# A nanobody on the strand face of toxin CcdB

## The site and the starting interface

The target is toxin CcdB from Henriciella, a member of a family known for poisoning bacterial DNA gyrase. The site joins two chemistries that ask for different partners. Its strands offer a largely greasy surface broken by a few polar groups, while a neighbouring loop carries acidic side chains. A nanobody must bury apolar side chains against the first without stranding polar groups, and satisfy the second with hydrogen bonds or suitable charge. All structures and rankings here are computed, so any change in binding is a prediction and not a measurement.

Target, toxin CcdB: MDERFAVHEISDDPEQLIVLLQYPRVDTGPAVLVAPLLADKILRPIPPVTIDVVVRDKSFILATHQLSAFPKQLIGRRVGSLIDHEYDIQRALSRLFSGN

Starting nanobody: QVQLVESGGGLVQAGGSLRLSCAASRRLLSLNAMAWFRQAPGKEREFVAKIEWSDGSTTYGDSVKGRFTISRDKGKNTVYLQMDSLKPEDTAVYYCAARILGSTSVEPESFHYWGQGTQVTVSS

Folding the sequences together gives this model.
């Protein structure tokens, strides 16, 4: 099963969603790389680094440029996956890290 | 749902002082930083001050540096803004904000929780 780009609540607040940007079975210790899902009214889009998505029937912007290490113990319930956006996410990360 | 509640706003004469408080409704273990922003009528929201939650490091906007002091009480889940030497141009709605992801940004878009704001009015 491909677990990449899983969408999780944070354990502090189920209404705040994060997307795992690293493969879950890669062990990097106590933190994993994530990016937030933000309500689309908060962030102006910056394509291709921002990606419009829908999770649980609500619109969000995936803000890949807000990439961060997030404590594993604070990752909450899995609520979905953005694997259907794999190309868009990889393009966003390529823009950020390689300029492509 | 986590709520940020600001207090301490009001009317003050130029040269005076006010202390704003912002309490989170519950502890956030994921908390990275808290900040104050302000917005005057007809202007965009302006960064005022930020405090990193773990080590207490502070950053200030140029217009308030030397006059305002941000501080925190981790035990009370509260951030404070001490505003001294107030000027009429400090008149604005002051917003508390919190961030759960690591970042050095002071842009509003990097903050994930926002309070409703508290009015500060500085009369001349």
């Amino acid at each position: 099963m491909d677990e990449r780009f899983a969408v999780h609540e944070i354990s502090d607040d189920p209404e705040q969603l994060i997307v795992l940007l690293q493969y879950p079975r890669v062990d990097t210790g106590p933190a994993v790389l994530v990016a937030p899902l933000l309500a689309d009214k908060i962030l102006r889009p910056i394509p291709p680094v921002t990606i419009d998505v829908v999770v649980r029937d609500k619109s969000f912007i995936l803000a890949t440029h807000q990439l961060s290490a997030f404590p594993k113990q604070l990752i909450g319930r899995r609520v979905g996956s953005l694997i259907d956006h794999e190309y868009d996410i990889q393009r966003a990360l390529s823009r950020l890290f390689s300029g492509n | 749902q986590v709520q940020l509640v600001e207090s301490g706003g009001g009317l003050v004469q130029a040269g005076g002082s006010l202390r704003l408080s912002c309490a989170a409704s519950r502890r956030l273990l994921s908390l990275n930083a808290m900040a104050w922003f302000r917005q005057a009528p007809g202007k965009e929201r302006e960064f005022v001050a930020k405090i990193e939650w773990s080590d207490g490091s502070t950053t200030y906007g140029d217009s308030v540096k030397g006059r305002f002091t941000i501080s925190r009480d981790k035990g009370k889940n509260t951030v404070y803004l001490q505003m001294d030497s107030l000027k009429p141009e400090d008149t604005a709605v002051y917003y508390c904000a919190a961030r759960i992801l690591g970042s050095t940004s002071v842009e509003p878009e990097s903050f994930h929780y926002w309070g409703q704001g508290t009015q500060v009015t500085v009369s001349s």

Residues are numbered sequentially along each chain. On the target, Ile10, Ile18, Pro36 and Phe70 supply much of the apolar surface, with Gln16, Gln66 and Ser68 among them and Asp12 and Asp13 in the acidic loop.

In the starting model, the nanobody's CDR1 covers the acidic loop. Leu28 packs against Asp12, Leu29 and Ser30 hydrogen-bond to it, and the Arg26 side chain bonds to its backbone. CDR3 covers the strands: Ile100 touches Ile10, Leu101 packs against Pro36, Ser68 and Phe70, and Gly102 makes a backbone hydrogen bond to Ser68. Further along, Glu109 and His112 reach Gln66, and Tyr113 contacts Asp13.

## CDR1 at Asp12 and the tip of CDR3

Round 1 makes the mutation Leu28Phe in CDR1. It ranks lower than the starting design, which remains the working design. Leu28 packs against target Asp12, but the model gives no reliable placement for Phe28. The larger aromatic ring may be harder to accommodate here, though without a dependable pose the contacts cannot show why.

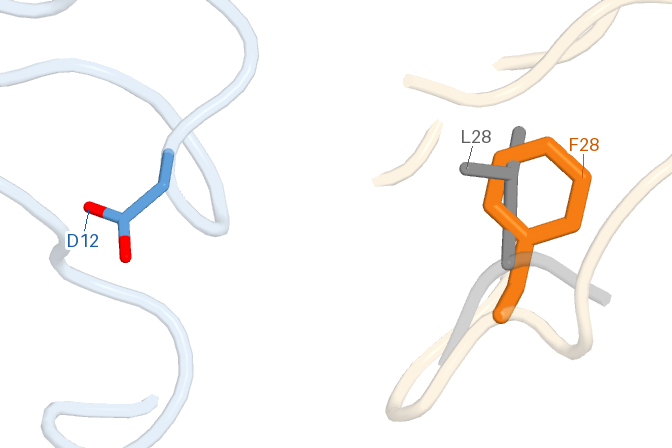
Leu28Phe beside target Asp12, with the old side chain in gray, the new one in orange and the target in blue. In every panel, a dashed line is a polar contact in that particular model; only those that persist from model to model count as bonds in the text.

Round 2 makes the mutation Gly102Met in CDR3. The variant ranks level with the working design, which is kept unchanged. Residue 102 holds target Ser68 through its own backbone, and that hydrogen bond survives. The methionine side chain adds no listed contact, which probably explains why so large a change in size matters so little.

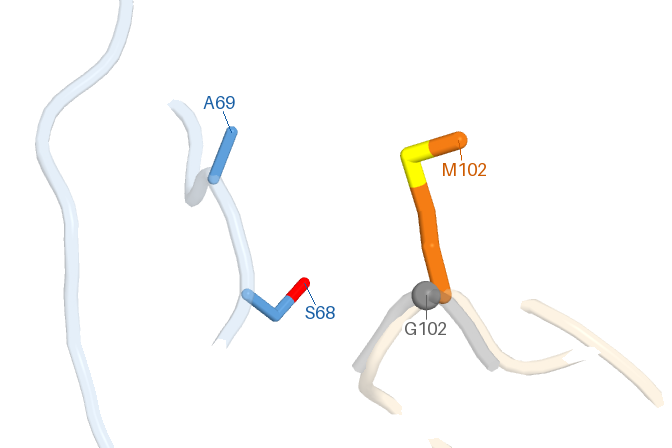
Gly102Met in CDR3, shown with target residues Ser68 and Ala69.

Round 3 makes the mutation Ile100Phe, also in CDR3. It ranks far higher and becomes the new working design, so Phe100 is carried forward. Ile100 touches only Ile10 on the target, whereas Phe100 packs against Ile10, Gln16, Ile18 and Phe70. The likely reason is that a broad, apolar ring covers more of this greasy surface than the smaller isoleucine.

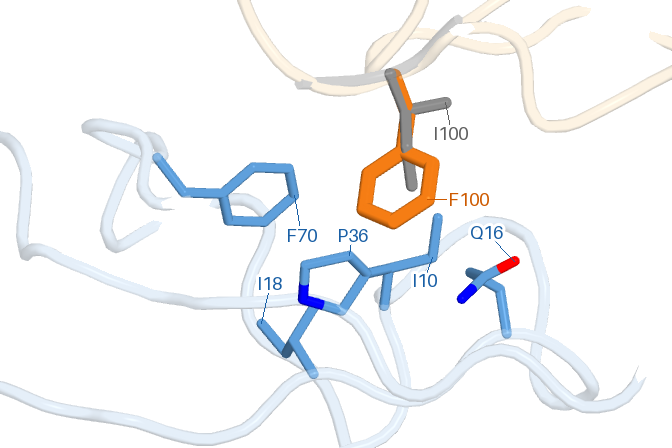
Ile100Phe among target residues Ile10, Gln16, Ile18, Pro36 and Phe70.

## The acidic loop and the neighbouring strands

Round 4 makes the mutation Tyr113Lys near the end of CDR3. It ranks lower, and the working design keeps Tyr113. The tyrosine hydrogen-bonds to target Asp13 and packs against it; the lysine instead forms salt bridges with Asp13 and Glu15. The charges match well, but Phe100 loses its packing on Ile18 and Phe70 in the same model. That lost apolar contact may outweigh the new ionic pairs.

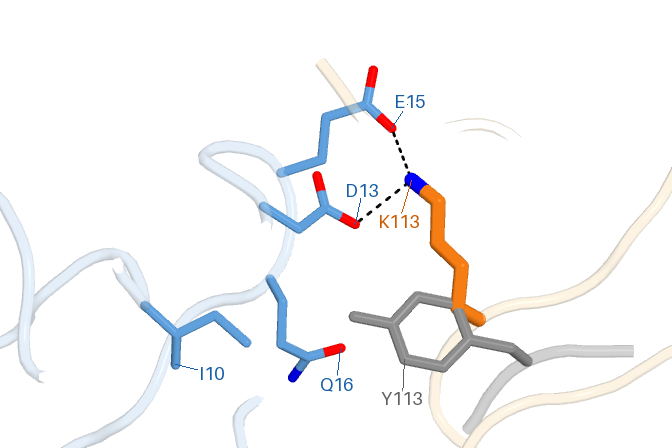
Tyr113Lys near target residues Ile10, Asp13, Glu15 and Gln16.

Round 5 makes the mutation Leu101Ser in CDR3. This variant ranks far lower and is set aside. Leu101 packs against Pro36, Ser68 and Phe70 of the target, while Ser101 has no trustworthy modelled position. A small, polar side chain probably cannot replace the apolar bulk that leucine supplies.

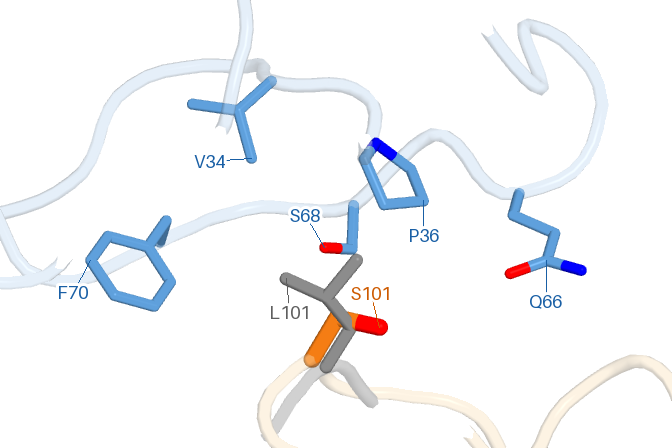
Leu101Ser with target residues Val34, Pro36, Gln66, Ser68 and Phe70.

Round 6 makes the mutation Ser30Tyr in CDR1. It ranks lower, leaving serine in the working design. Ser30 makes a backbone hydrogen bond to target Asp12, a second hydrogen bond to the same residue, and a packing contact with Phe70. Tyr30 keeps Phe70 and adds Pro71 and Leu74, but both bonds to Asp12 disappear. More apolar contact seems not to repay the lost polar ones.

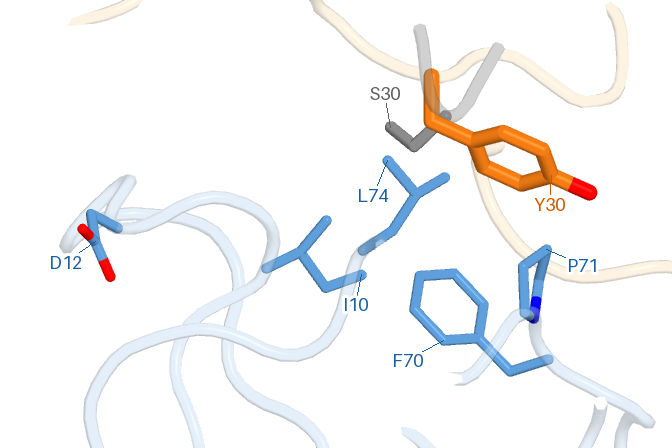
Ser30Tyr among target residues Ile10, Asp12, Phe70, Pro71 and Leu74.

## The side chain at position 100 and the polar reach to Gln66

Round 7 makes the mutation Phe100Ala. The result ranks far lower than the working design, which retains Phe100. The phenylalanine packs against target residues Ile10, Gln16, Ile18 and Phe70; for the alanine, the prediction offers no dependable arrangement. Alanine is apolar too, so the probable deficit is size.

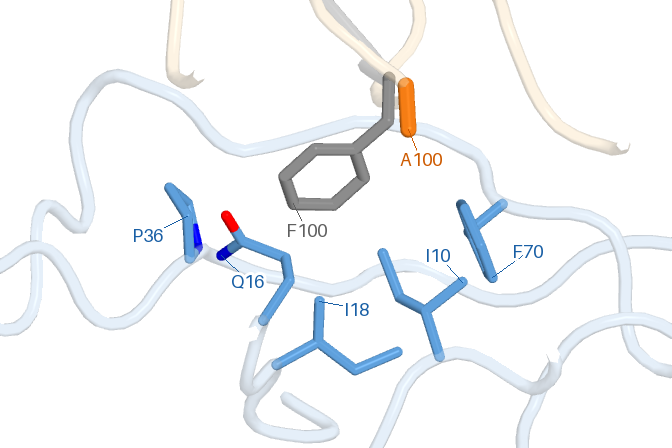
Phe100Ala with target residues Ile10, Gln16, Ile18, Pro36 and Phe70.

Round 8 makes the mutation Phe100Leu. It too ranks far lower, and Phe100 stays. Leucine is apolar and much larger than alanine, yet the model again cannot place the side chain with confidence against the four target residues that Phe100 covers. What leucine lacks is the flat aromatic ring, which is a reasonable, if unproven, explanation.

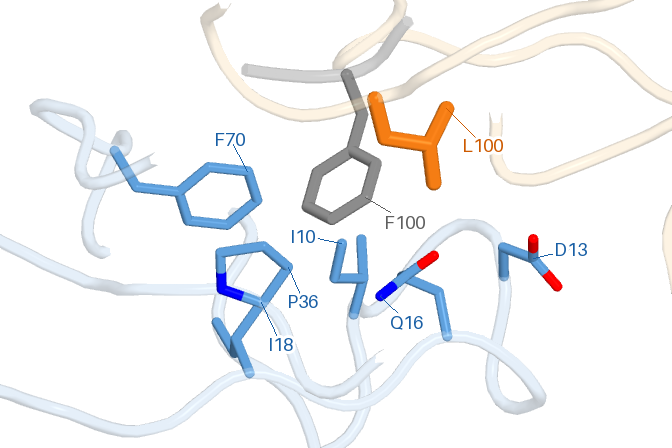
Phe100Leu with target residues Ile10, Asp13, Gln16, Ile18, Pro36 and Phe70.

Round 9 makes the mutation Ser30Arg in CDR1. It ranks far lower, so Ser30 is retained. An arginine beside acidic Asp12 might look attractive on charge alone, but no pose for it is credible enough to show a salt bridge. The larger side chain may simply not suit the place where the small serine bonds to Asp12 and touches Phe70.

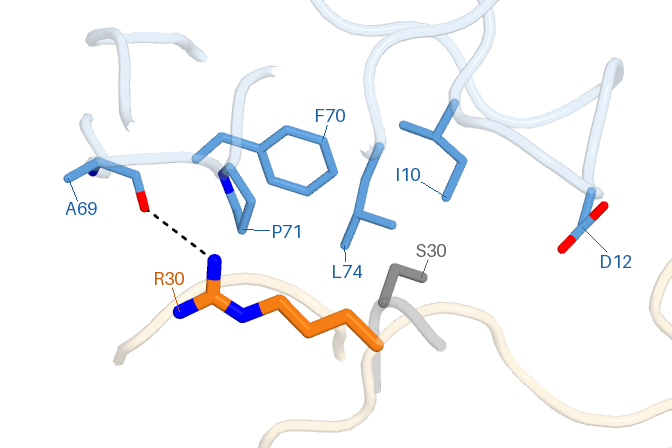
Ser30Arg near target residues Ile10, Asp12, Ala69, Phe70, Pro71 and Leu74.

Round 10 makes the mutation His112Ser in CDR3. It ranks far lower, and the working design is unchanged. His112 hydrogen-bonds to target Gln66. Serine can also form hydrogen bonds, but its placement here is too uncertain to credit it with one. Its shorter side chain may fail to reach the glutamine.

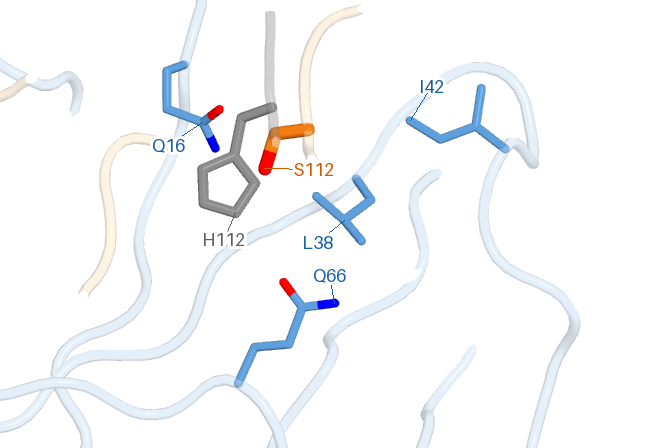
His112Ser with target residues Gln16, Leu38, Ile42 and Gln66.

Round 11 makes the mutation Phe100His. The variant ranks far lower and is not carried forward. Histidine keeps an aromatic ring, but a smaller and more polar one, and its modelled position is not secure. Against the mostly apolar group of Ile10, Ile18 and Phe70, that polarity is a plausible handicap.

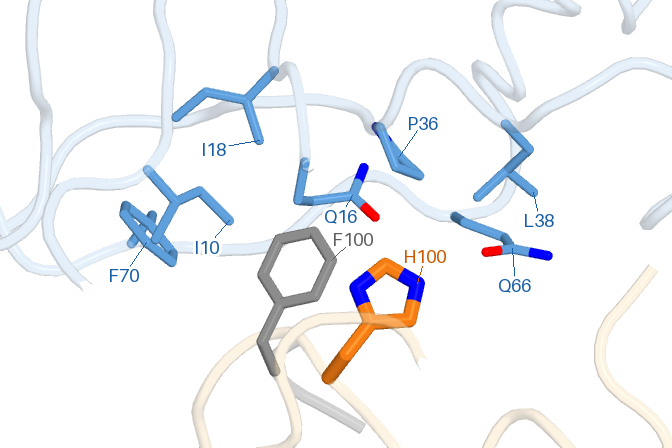
Phe100His among target residues Ile10, Gln16, Ile18, Pro36, Leu38, Gln66 and Phe70.

## CDR1 and CDR3 with Phe100 in place

Round 12 makes the mutation Leu28Phe, now in a design that carries Phe100. It ranks higher and becomes the new working design, with Phe28 and Phe100 both carried forward. Phe28 packs against target Asp12, just as Leu28 does. Elsewhere, the Arg26 hydrogen bond to the Asp12 backbone and the Tyr113 packing on Asp13 are lost. The listed contacts therefore do not explain the gain, and the reversal from round 1 suggests that the effect depends on the surrounding design.

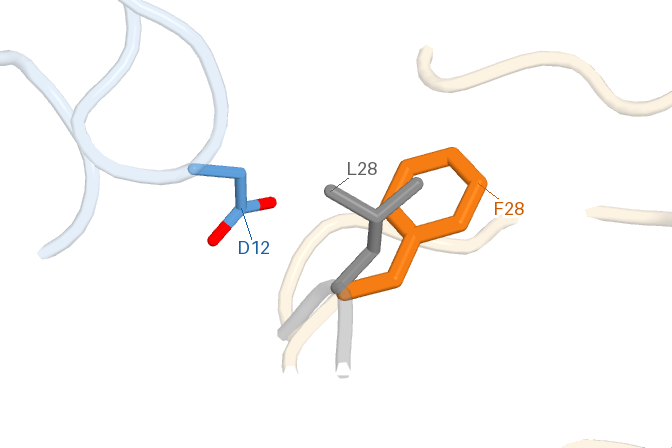
Leu28Phe beside target Asp12.

Round 13 makes the mutation Glu109Arg in CDR3. It ranks far lower, and Glu109 remains. Glu109 packs against target Leu43 and makes a backbone hydrogen bond to Gln66, while Arg109 has no reliably modelled pose. The mutation reverses the charge and lengthens the side chain; either could disturb this region, and a single substitution cannot separate them.

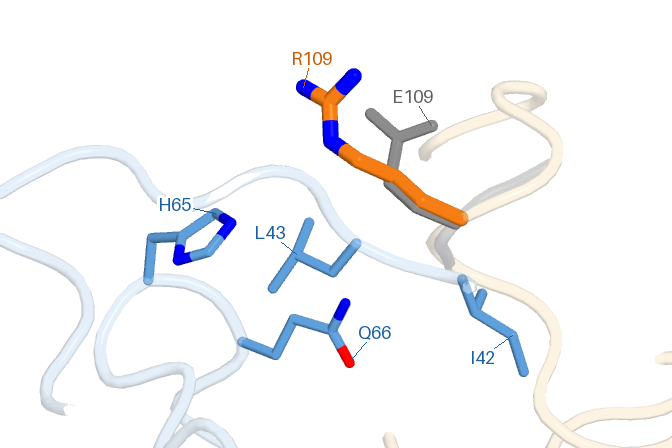
Glu109Arg, with the variant laid onto the earlier design's pose, near target residues Ile42, Leu43, His65 and Gln66.

Round 14 makes the mutation Phe100Tyr. It ranks far lower than the working design, which keeps phenylalanine. Tyr100 still packs against target Ile10, Gln16 and Ile18 but loses Phe70, while Tyr113 gains packing on Asp13 and Gln16. The ring is retained, so the added polar hydroxyl is the likely burden on this apolar surface.

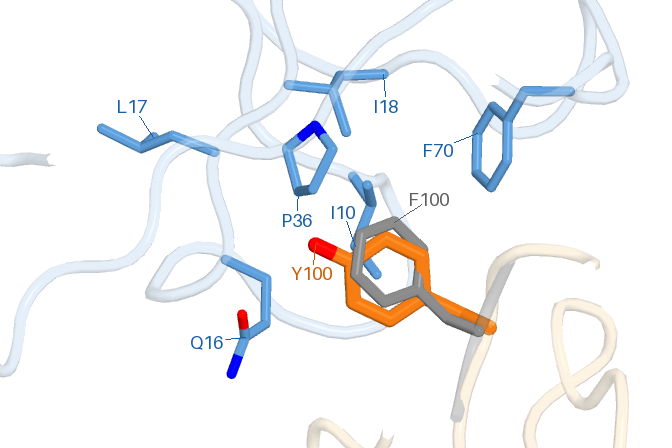
Phe100Tyr with target residues Ile10, Gln16, Leu17, Ile18, Pro36 and Phe70.

Round 15 makes the mutation Leu101Val. It ranks lower, and leucine is kept. Val101 holds on to target Pro36 and Ser68 but no longer packs against Phe70, although His112 gains a contact with Leu38. The shorter apolar side chain probably fills the space less completely.

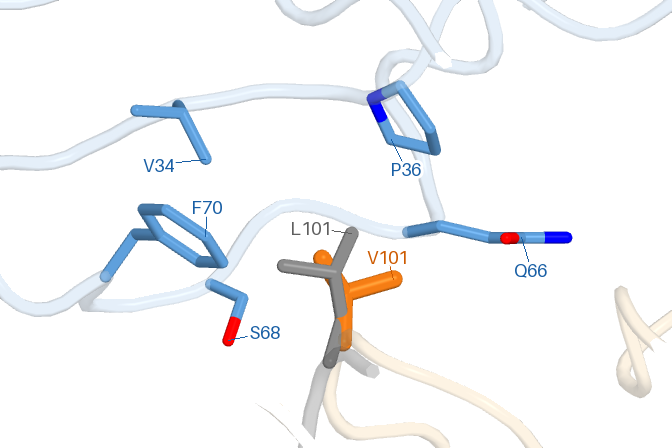
Leu101Val with target residues Val34, Pro36, Gln66, Ser68 and Phe70.

Round 16 makes the mutation Ser30Lys. It ranks far lower, so the working design stands with Ser30. The model finds no convincing position for Lys30, and the serine's contacts with Asp12 and Phe70 have no demonstrated replacement. As a long side chain, lysine may be too large here, whatever its charge offers to the nearby aspartate.

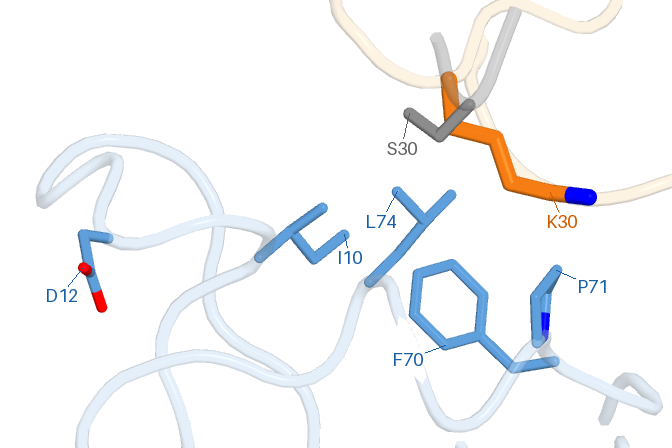
Ser30Lys near target residues Ile10, Asp12, Phe70, Pro71 and Leu74.

## The final interface and what the site asks for

The best design carries two mutations, Ile100Phe and Leu28Phe. It ranks far higher than the start, and its modelled interface has moderate confidence.

Final nanobody: QVQLVESGGGLVQAGGSLRLSCAASRRFLSLNAMAWFRQAPGKEREFVAKIEWSDGSTTYGDSVKGRFTISRDKGKNTVYLQMDSLKPEDTAVYYCAARFLGSTSVEPESFHYWGQGTQVTVSS

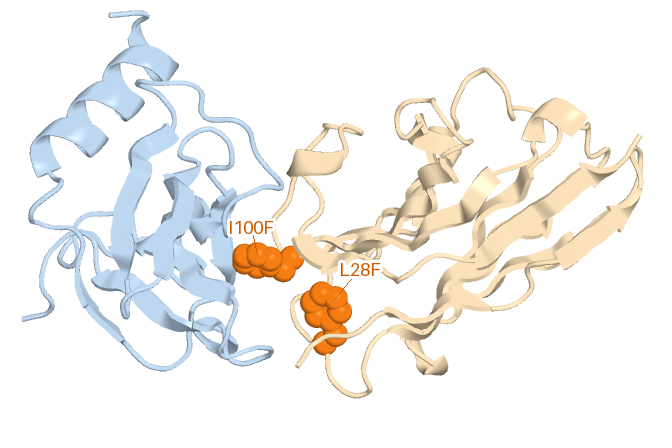
The whole final complex, with the target in pale blue, the binder in pale orange and the side chains that differ from the start as orange spheres.

The predictions favor a binder that places a large, apolar aromatic side chain at position 100, over target Ile10, Gln16, Ile18 and Phe70. Phenylalanine outranks isoleucine, alanine, leucine, histidine and tyrosine there, so both lost size and added polarity are best avoided. Next to it, position 101 favors leucine's apolar bulk against Pro36, Ser68 and Phe70: valine ranks lower and serine far lower.

At the acidic loop, position 30 favors a small side chain that can hydrogen-bond to Asp12. Tyrosine, arginine and lysine all rank lower, which warns against choosing bulk or positive charge merely because an aspartate is near. Position 113 favors tyrosine over lysine for a similar reason, since new salt bridges there coincide with lost packing by Phe100. Position 28 is less settled: phenylalanine ranks lower beside Ile100 but higher beside Phe100, so it is best judged in context.

Around Gln66, the predictions favor keeping His112 and Glu109, though each rests on one substitution. Position 102 needs its backbone bond to Ser68 and tolerates methionine without benefit. Overall, the site appears to want apolar, well-filled contact on the strands and compact hydrogen bonding at the acidic loop.